Interviewer: The target is the bacterial toxin 50 domain-containing protein from Streptobacillus felis.

Its sequence: MRELSKKEVKIKYSKNEFNKLQKLDNKTKIRKIESVDSLESAKKFFLERVRPETINKMENGAITGVGYNGETYTIRDYSKMGDQPVTIDINGNGFSNNKIKFIKK

The starting nanobody, numbered sequentially along the chain: QVQLVESGGGLVQPGGSLRLSCVDSRSTISKYRLNWYRQAPGKERELVAALFVSGSTHYADSVKGRFTISRDNAKNTVYLQMRDLKPEDTAVYYCNLVDTENFRRSPWGQGTQVTVSS

Predicted structure:
């Protein structure tokens, strides 16, 4: 019997993991992730947590996907955001309009 | 246009092993999220394994510990090593890429048949 690969991780995302992120503006439901390429960071976050067969592009330009615990991720239309941070909204499975804003360092 | 070709399927006895391969000479697989799916007769296609750009992996519960997804960037090839095969693993297996820029999946290929029977 062989152990799991060192690279194998559970991609299930929970409120506990969300709550480890740094708060934005002291708001419990809004967290930030900082990186040199904030758009790429947001794309990576989204793609690692959603089931690819559930990805859908809405008429308003937002992209949605369903996570492995049933929560819904929405990445807003970043082509229309200007200088605003890319935002991922999370709902369902204990999430209620929680947000992650991806901040450029 | 990405076109993936799956190979390595066949007929094996329960407990046997197979290594599936998926290659596309027209793309650089290191830049994509890589997936293996399977579809058994009368069932919906299901995700079996994923290899993320970060190097992290995910497996369906039914295959965890028995299947390993990997890639060889030099050969531009995705692998699925299957061990301890069971009759319920019988299916057509498909590889697939997800483009990290537009989130679109590659078209489905022909797949490769895996049949596990006693």
């Amino acid at each position: 019997m062989r152990e799991l690969s060192k690279k194998e991780v559970k991609i299930k995302y929970s409120k506990n993991e969300f709550n480890k992120l740094q708060k934005l503006d002291n708001k419990t439901k809004i967290r930030k992730i900082e990186s040199v390429d904030s758009l790429e960071s947001a794309k990576k976050f989204f793609l690692e947590r959603v089931r690819p067969e559930t990805i859908n592009k809405m008429e308003n330009g937002a992209i949605t996907g369903v996570g492995y615990n049933g929560e819904t991720y929405t990445i807003r239309d970043y082509s229309k955001m200007g200088d605003q941070p890319v935002t991922i909204d999370i709902n369902g499975n204990g999430f209620s309009n929680n947000k992650i804003k991806f901040i450029k360092k | 246009q990405v076109q993936l070709v799956e190979s390595g399927g066949g007929l094996v006895q329960p407990g046997g092993s197979l290594r599936l391969s998926c290659v596309d000479s027209r793309s650089t697989i290191s830049k994509y999220r890589l997936n293996w799916y399977r579809q058994a007769p009368g069932k919906e296609r299901e995700l079996v394994a994923a290899l993320f750009v970060s190097g992290s992996t995910h497996y369906a519960d039914s295959v965890k510990g028995r299947f390993t997804i990997s890639r060889d960037n030099a050969k531009n090839t995705v692998y699925l090593q299957m061990r301890d095969l069971k009759p319920e693993d019988t299916a057509v297996y498909y590889c697939n890429l997800v483009d990290t820029e537009n989130f679109r999946r590659s078209p489905w290929g022909q797949g490769t048949q895996v049949t596990v029977s006693s």

Designer: All structures and outcomes here are computer predictions, with nothing measured in a lab.

Interviewer: What does F103L+R105Q do to the nanobody?

Designer: Predicted affinity is higher, so this mutant becomes the reference that we build on and compare against. The starting design has no reliable placement on the target. Now L103 in CDR3 nestles against the target's K43, F46, L47, I63 and I75, a mostly hydrophobic patch that suits leucine. Nearby, Q105 lies against target E53 and hydrogen-bonds to its backbone. Either mutation could account for the gain.

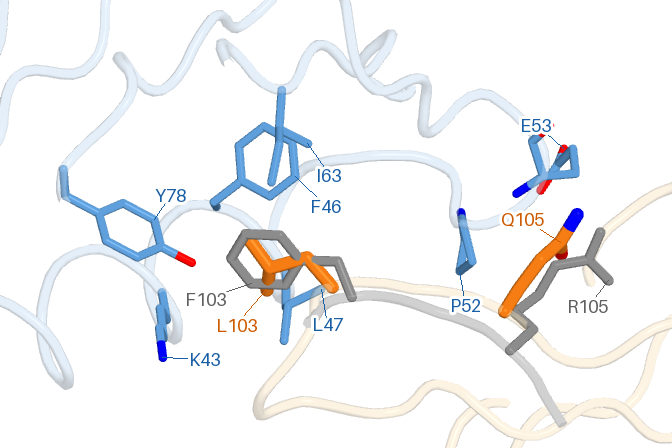
F103L+R105Q near target F46, L47, E53 and I63, with old side chains gray, new ones orange and target residues blue. Only one of the repeated predictions is pictured each time, with dashes for its possible hydrogen bonds; some don't hold up in repeat predictions, and the text doesn't count them.

Interviewer: How about R33Y+T57I+N96D?

Designer: It ranks worse, and its placement becomes uncertain. In the reference, R33 in CDR1 hydrogen-bonds to the target's L47 backbone and Y68, which tyrosine may not reproduce. T57 in CDR2 pairs backbone to backbone with target K7 and V9, while N96 in CDR3 only grazes target P52.

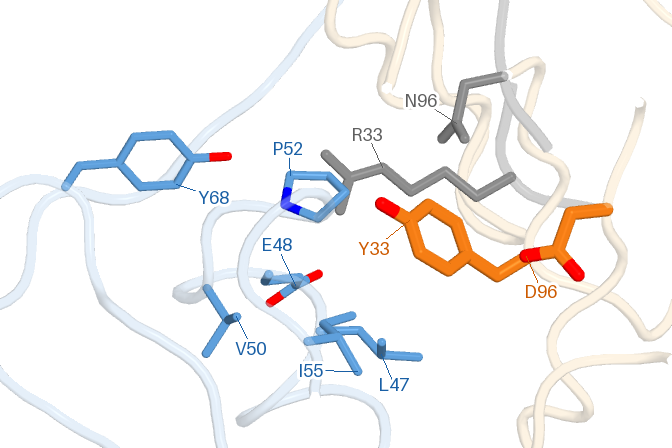
R33Y+N96D with target L47, P52 and Y68.

Interviewer: And R33Y+G55Y+L103N?

Designer: Predicted affinity is far lower, with no dependable pose. G55 in CDR2 has no lasting contact to lose, but the R33 side chain is replaced again. Polar asparagine is also probably a poor substitute for L103 on the hydrophobic patch.

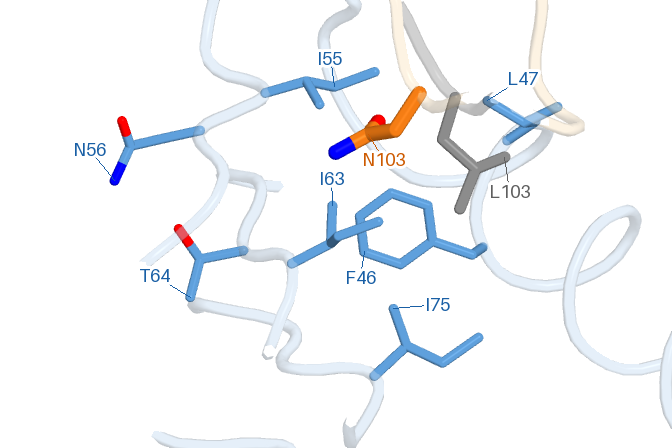
L103N overlaid on the reference pose, with target F46, L47, I63 and I75.

Interviewer: What happens with H58L+E101I?

Designer: It is expected to be a much weaker binder and cannot be placed reliably. H58 in CDR2 rests on target I11. E101 in CDR3 makes a salt bridge and a backbone hydrogen bond with target K43, although it also sits near the like-charged target E40. Isoleucine cannot keep the salt bridge, but that need not be the cause.

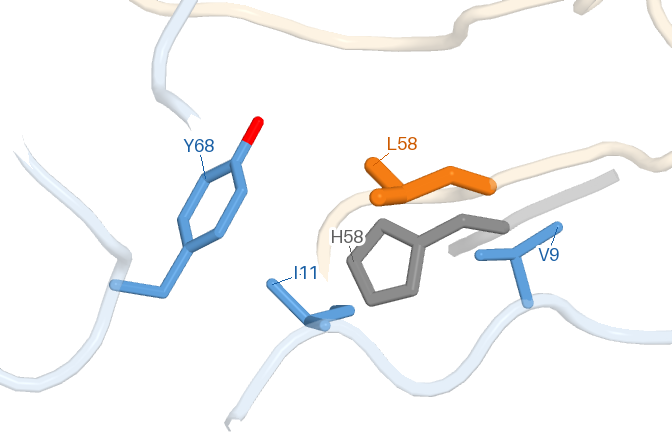
H58L beside target V9, I11 and Y68.

Interviewer: Where does R33T+F52V+L103H land?

Designer: It ranks far worse, without a clear pose. Threonine lacks the reach of R33, and valine offers less surface than F52, which lies in CDR2 against target V9 and E48. Histidine brings a polar ring to the hydrophobic site of L103. Any of these could contribute.

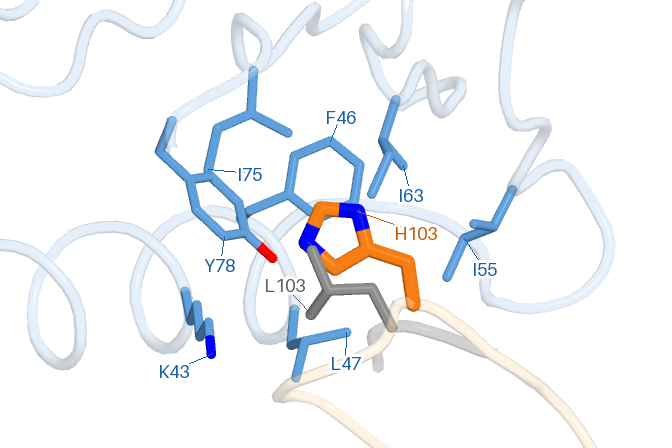
L103H overlaid on the reference pose, with target F46, L47, I63 and I75.

Interviewer: What about F52H+Q105S?

Designer: The pair is predicted to be very damaging, leaving the placement unresolved. Histidine keeps a ring at binder position 52 but may suit target V9 less well. Serine is probably too short to make Q105's hydrogen bond to the target's E53 backbone.

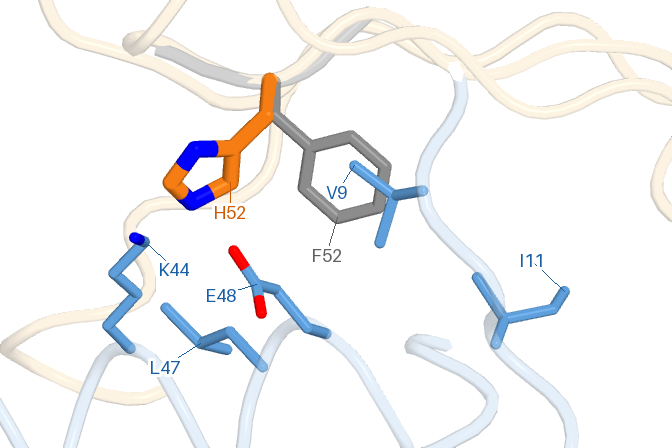
F52H overlaid on the reference pose, with target V9, I11 and E48.

Interviewer: And R33N+T100I?

Designer: Predicted affinity is far higher, making this the reference. N33 gives up arginine's hydrogen bonds and merely brushes target L47. In CDR3, I100 lies against that leucine as threonine does, and V98 now joins it, while framework Y37 loses contact with target E53. Better hydrophobic cover of target L47 is a plausible reason, though the two mutations' effects cannot be separated.

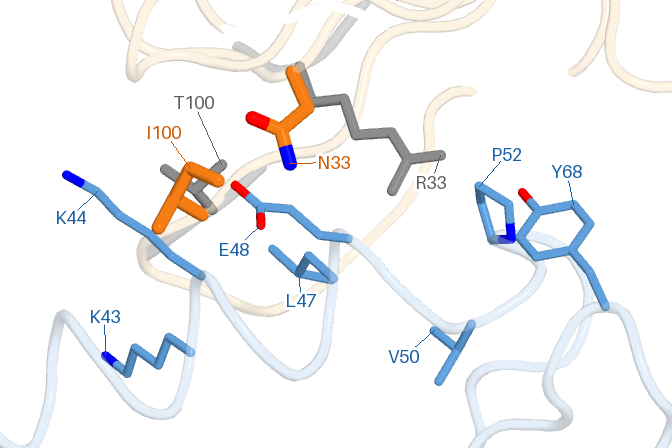
R33N+T100I with target K44, L47, P52 and Y68.

Interviewer: How does N35Q+F52D+Q105K fare?

Designer: It ranks far worse and has no trustworthy pose. N35 in CDR1 only skims target P52. Aspartate at binder position 52 would put a negative charge near target E48, and lysine may disturb the fit of Q105 against target P52 and E53.

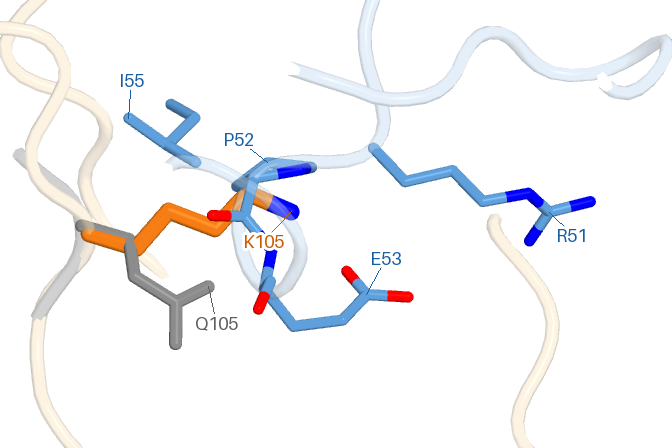
Q105K overlaid on the reference pose, with target R51, P52 and E53.

Interviewer: What comes of S56D+T57R+L103V?

Designer: A much weaker binder is expected, and the pose shifts. In CDR2, D56 touches target K7 and V9 but loses serine's hydrogen bonds to the target's S5 and K7 backbone. R57 keeps its backbone pairing and adds contacts with target E3 and K6. V103 still reaches the hydrophobic patch, while Q105 loses its bond to target E53. The lost hydrogen bonds may outweigh the additions.

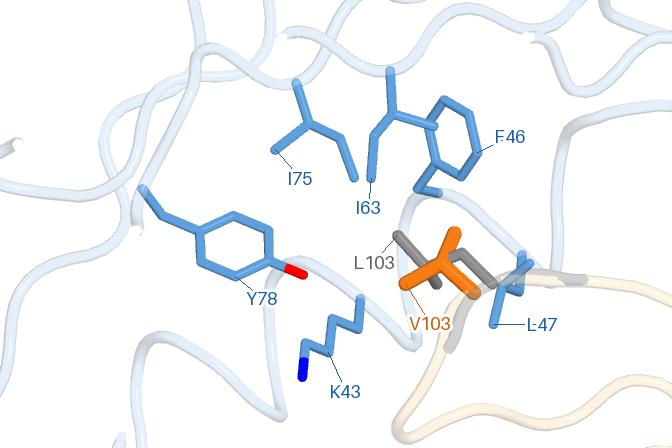
L103V with target K43, F46, L47 and I63.

Interviewer: And N33D+F52S+S56G?

Designer: These are predicted to be very damaging, and no clear placement emerges. Aspartate would add charge beside target L47, and serine removes the ring lying on target V9 and E48. Glycine may loosen the stretch of CDR2 that bonds to target S5 and K7.

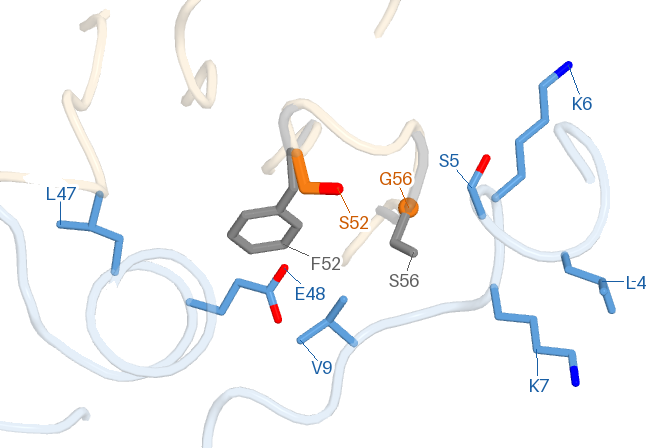
F52S+S56G overlaid on the reference pose, with target S5, K7, V9 and E48.

Interviewer: What does S54V+N96T+V98D do?

Designer: Predicted affinity is far lower, and the pose is uncertain. The binder's S54 and N96 make only glancing contacts, whereas V98 sits against target L47 and P52. Burying an aspartate against those nonpolar residues is the likeliest problem, although it is not tested alone.

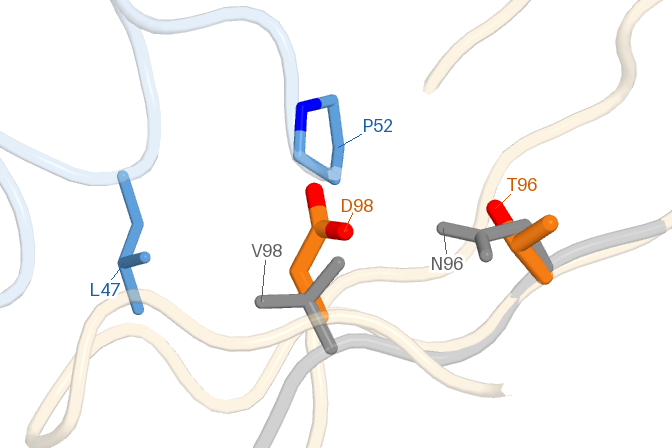
V98D+N96T overlaid on the reference pose, with target L47 and P52.

Interviewer: How about F52K+R104Q?

Designer: It ranks far worse, with no reliable placement. Lysine replaces the ring resting on target V9 and E48, while R104 in CDR3 has no consistent target contact. That points toward F52K in this setting, but an indirect effect on CDR3 is possible.

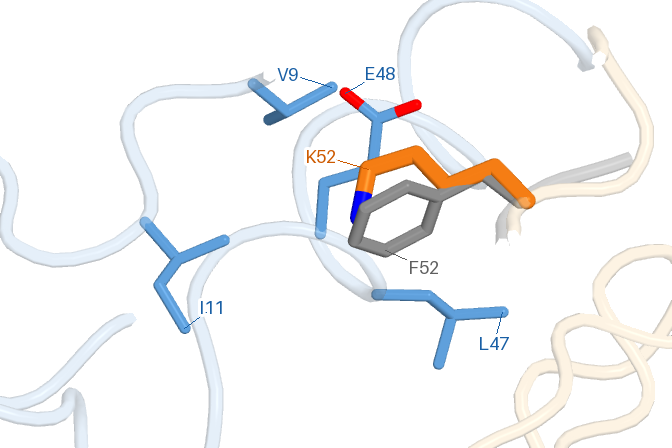
F52K overlaid on the reference pose, with target V9, I11, L47 and E48.

Interviewer: And F52H+S56H+I100W?

Designer: This mutant is expected to bind much more weakly, and its position is unresolved. The histidines could disturb CDR2's packing and hydrogen bonds along target S5, K7 and V9. Tryptophan is hydrophobic, but may be too bulky for the place I100 occupies on target L47.

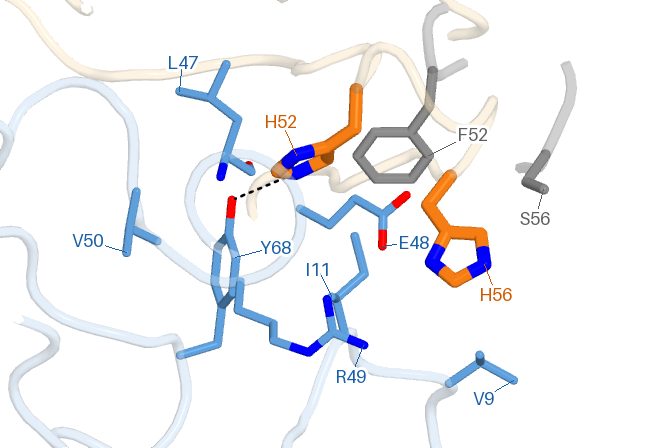
F52H+S56H with target V9, I11, E48 and Y68.

Interviewer: What happens with F52K+H58Y+N102T?

Designer: It ranks better and becomes the reference, in a shifted pose. K52 lies along target I11, E48 and Y68, and hydrogen-bonds to Y68 and the backbone of target L47 and V50. Y58 trades histidine's contact with target I11 for packing on target Y68 and a hydrogen bond to target R51. Binder position 102 makes no lasting contact before or after.

Elsewhere, N33 gains a hydrogen bond to the target's L47 backbone, N35 settles on target P52, and Y37 returns to target E53. T57 loses its backbone pairing, and the binder's own L47 leaves target Y68. Since F52K+R104Q ranks far worse, lysine's value seems to depend on its company, perhaps on Y58 supporting this pose.

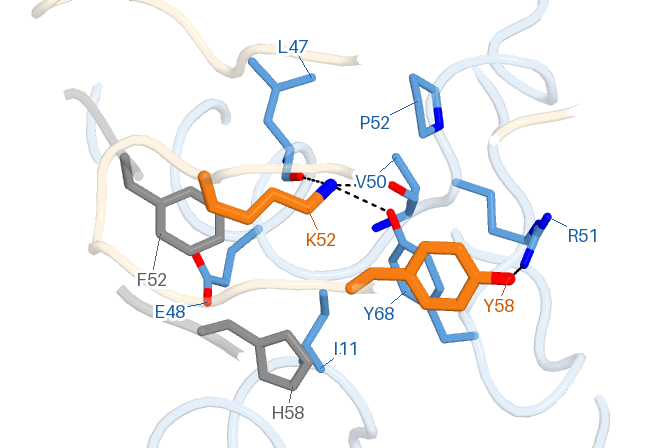
F52K+H58Y with target I11, L47, V50, R51 and Y68.

Interviewer: Where does I29L+Y32S+D99S land?

Designer: It is predicted to be advantageous and is carried forward. CDR1 positions 29 and 32 have no regular target contact in either form, and CDR3 position 99 still only grazes target L47. V98 gains contact with target I55, while Q105 stops packing against target P52. These contacts do not clearly explain the gain.

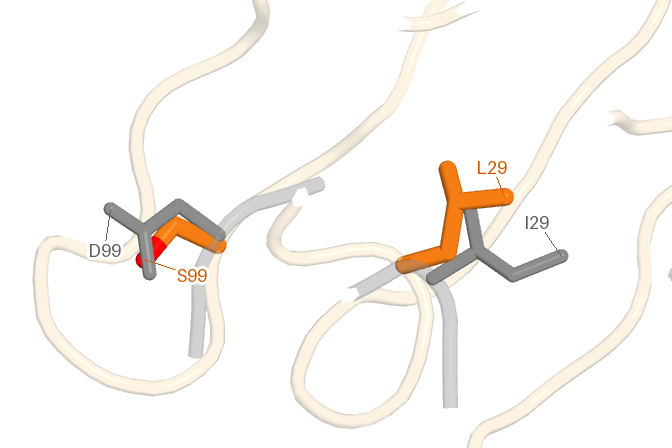
D99S+I29L, with no target residue close enough to draw.

Interviewer: And N35L+G55Y+S99V?

Designer: Predicted affinity is far lower, with no dependable pose. N35 rests on target P52, while G55 and S99 just brush target K7 and L47, respectively. The replacements add hydrophobic bulk, which may crowd the interface or reshape the loops.

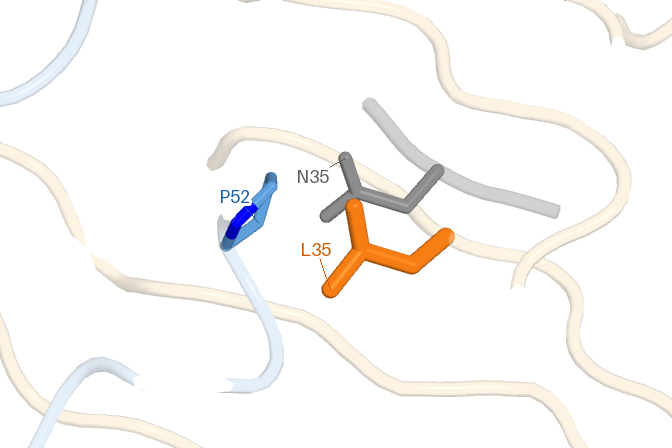
N35L beside target P52.

Interviewer: How does N35E+V98F fare?

Designer: It ranks far worse. E35 still meets target P52, and F98 still meets target L47 and I55. However, Y37 and Q105 lose their hydrogen bonds to the backbone of target E53 and P52, respectively. The larger side chains may hold these neighbors out of reach.

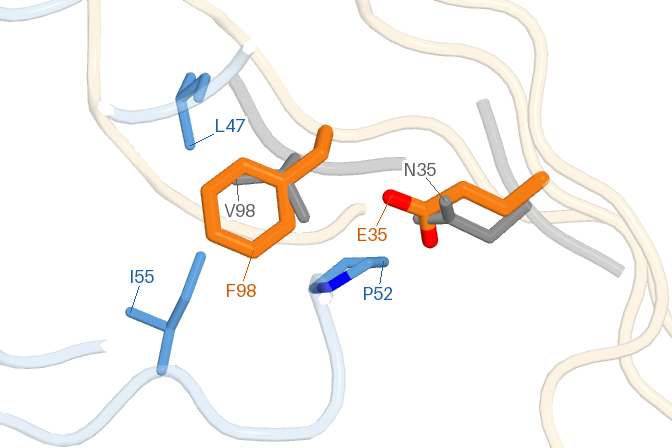
V98F+N35E with target L47, P52 and I55.

Interviewer: What about E101R+R104Q?

Designer: The pair is predicted to be tolerated, ranking about the same, so the reference stays. R101 keeps the hydrogen bond to target K43 through its own backbone, which may explain why reversing the charge matters little. Q104 makes only faint contact with target I55, K57 and I63.

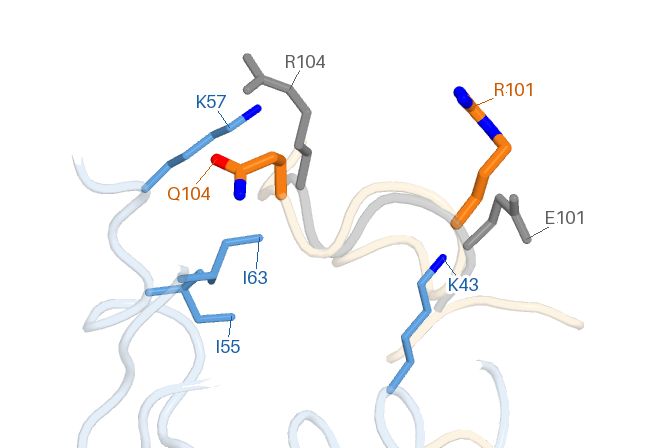
E101R+R104Q with target K43, I55, K57 and I63.

Interviewer: Which design is best overall?

Designer: The one combining F103L+R105Q, R33N+T100I, F52K+H58Y+N102T and I29L+Y32S+D99S. It ranks far better than the start and has a confidently predicted interface.

Its sequence: QVQLVESGGGLVQPGGSLRLSCVDSRSTLSKSNLNWYRQAPGKERELVAALKVSGSTYYADSVKGRFTISRDNAKNTVYLQMRDLKPEDTAVYYCNLVSIETLRQSPWGQGTQVTVSS

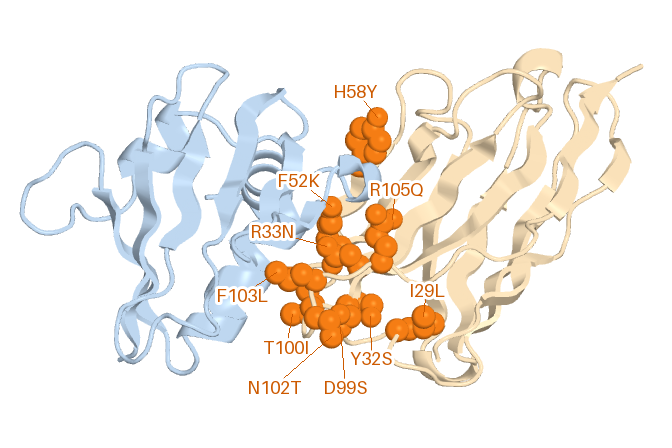
The whole final complex, with the target pale blue, the binder pale orange and side chains that differ from the start as orange spheres.

Interviewer: What does this target want from a binder?

Designer: The predictions favor medium-sized aliphatic side chains in CDR3 around target L47. V98, I100 and L103 all touch it, with V98 also reaching target I55 and L103 reaching target I63 and I75.

Around that core, they favor side chains that donate hydrogen bonds to the target's backbone: N33 to L47, K52 to L47 and V50, Q105 to P52, and Y37 to E53. In CDR2, K52 is favored alongside an aromatic Y58 on target Y68, with the small hydroxyl side chains of S54 and S56 bonding to target E48. Binder position 101 appears to accept either charge in the final pose.

Because the mutations come in groups, what to avoid is an inference. The predictions disfavor mutants with polar residues at binder position 103, aspartate at 98, bulky aromatics at 55, 98 or 100, or glutamine, glutamate or leucine in place of the compact N35 against target P52.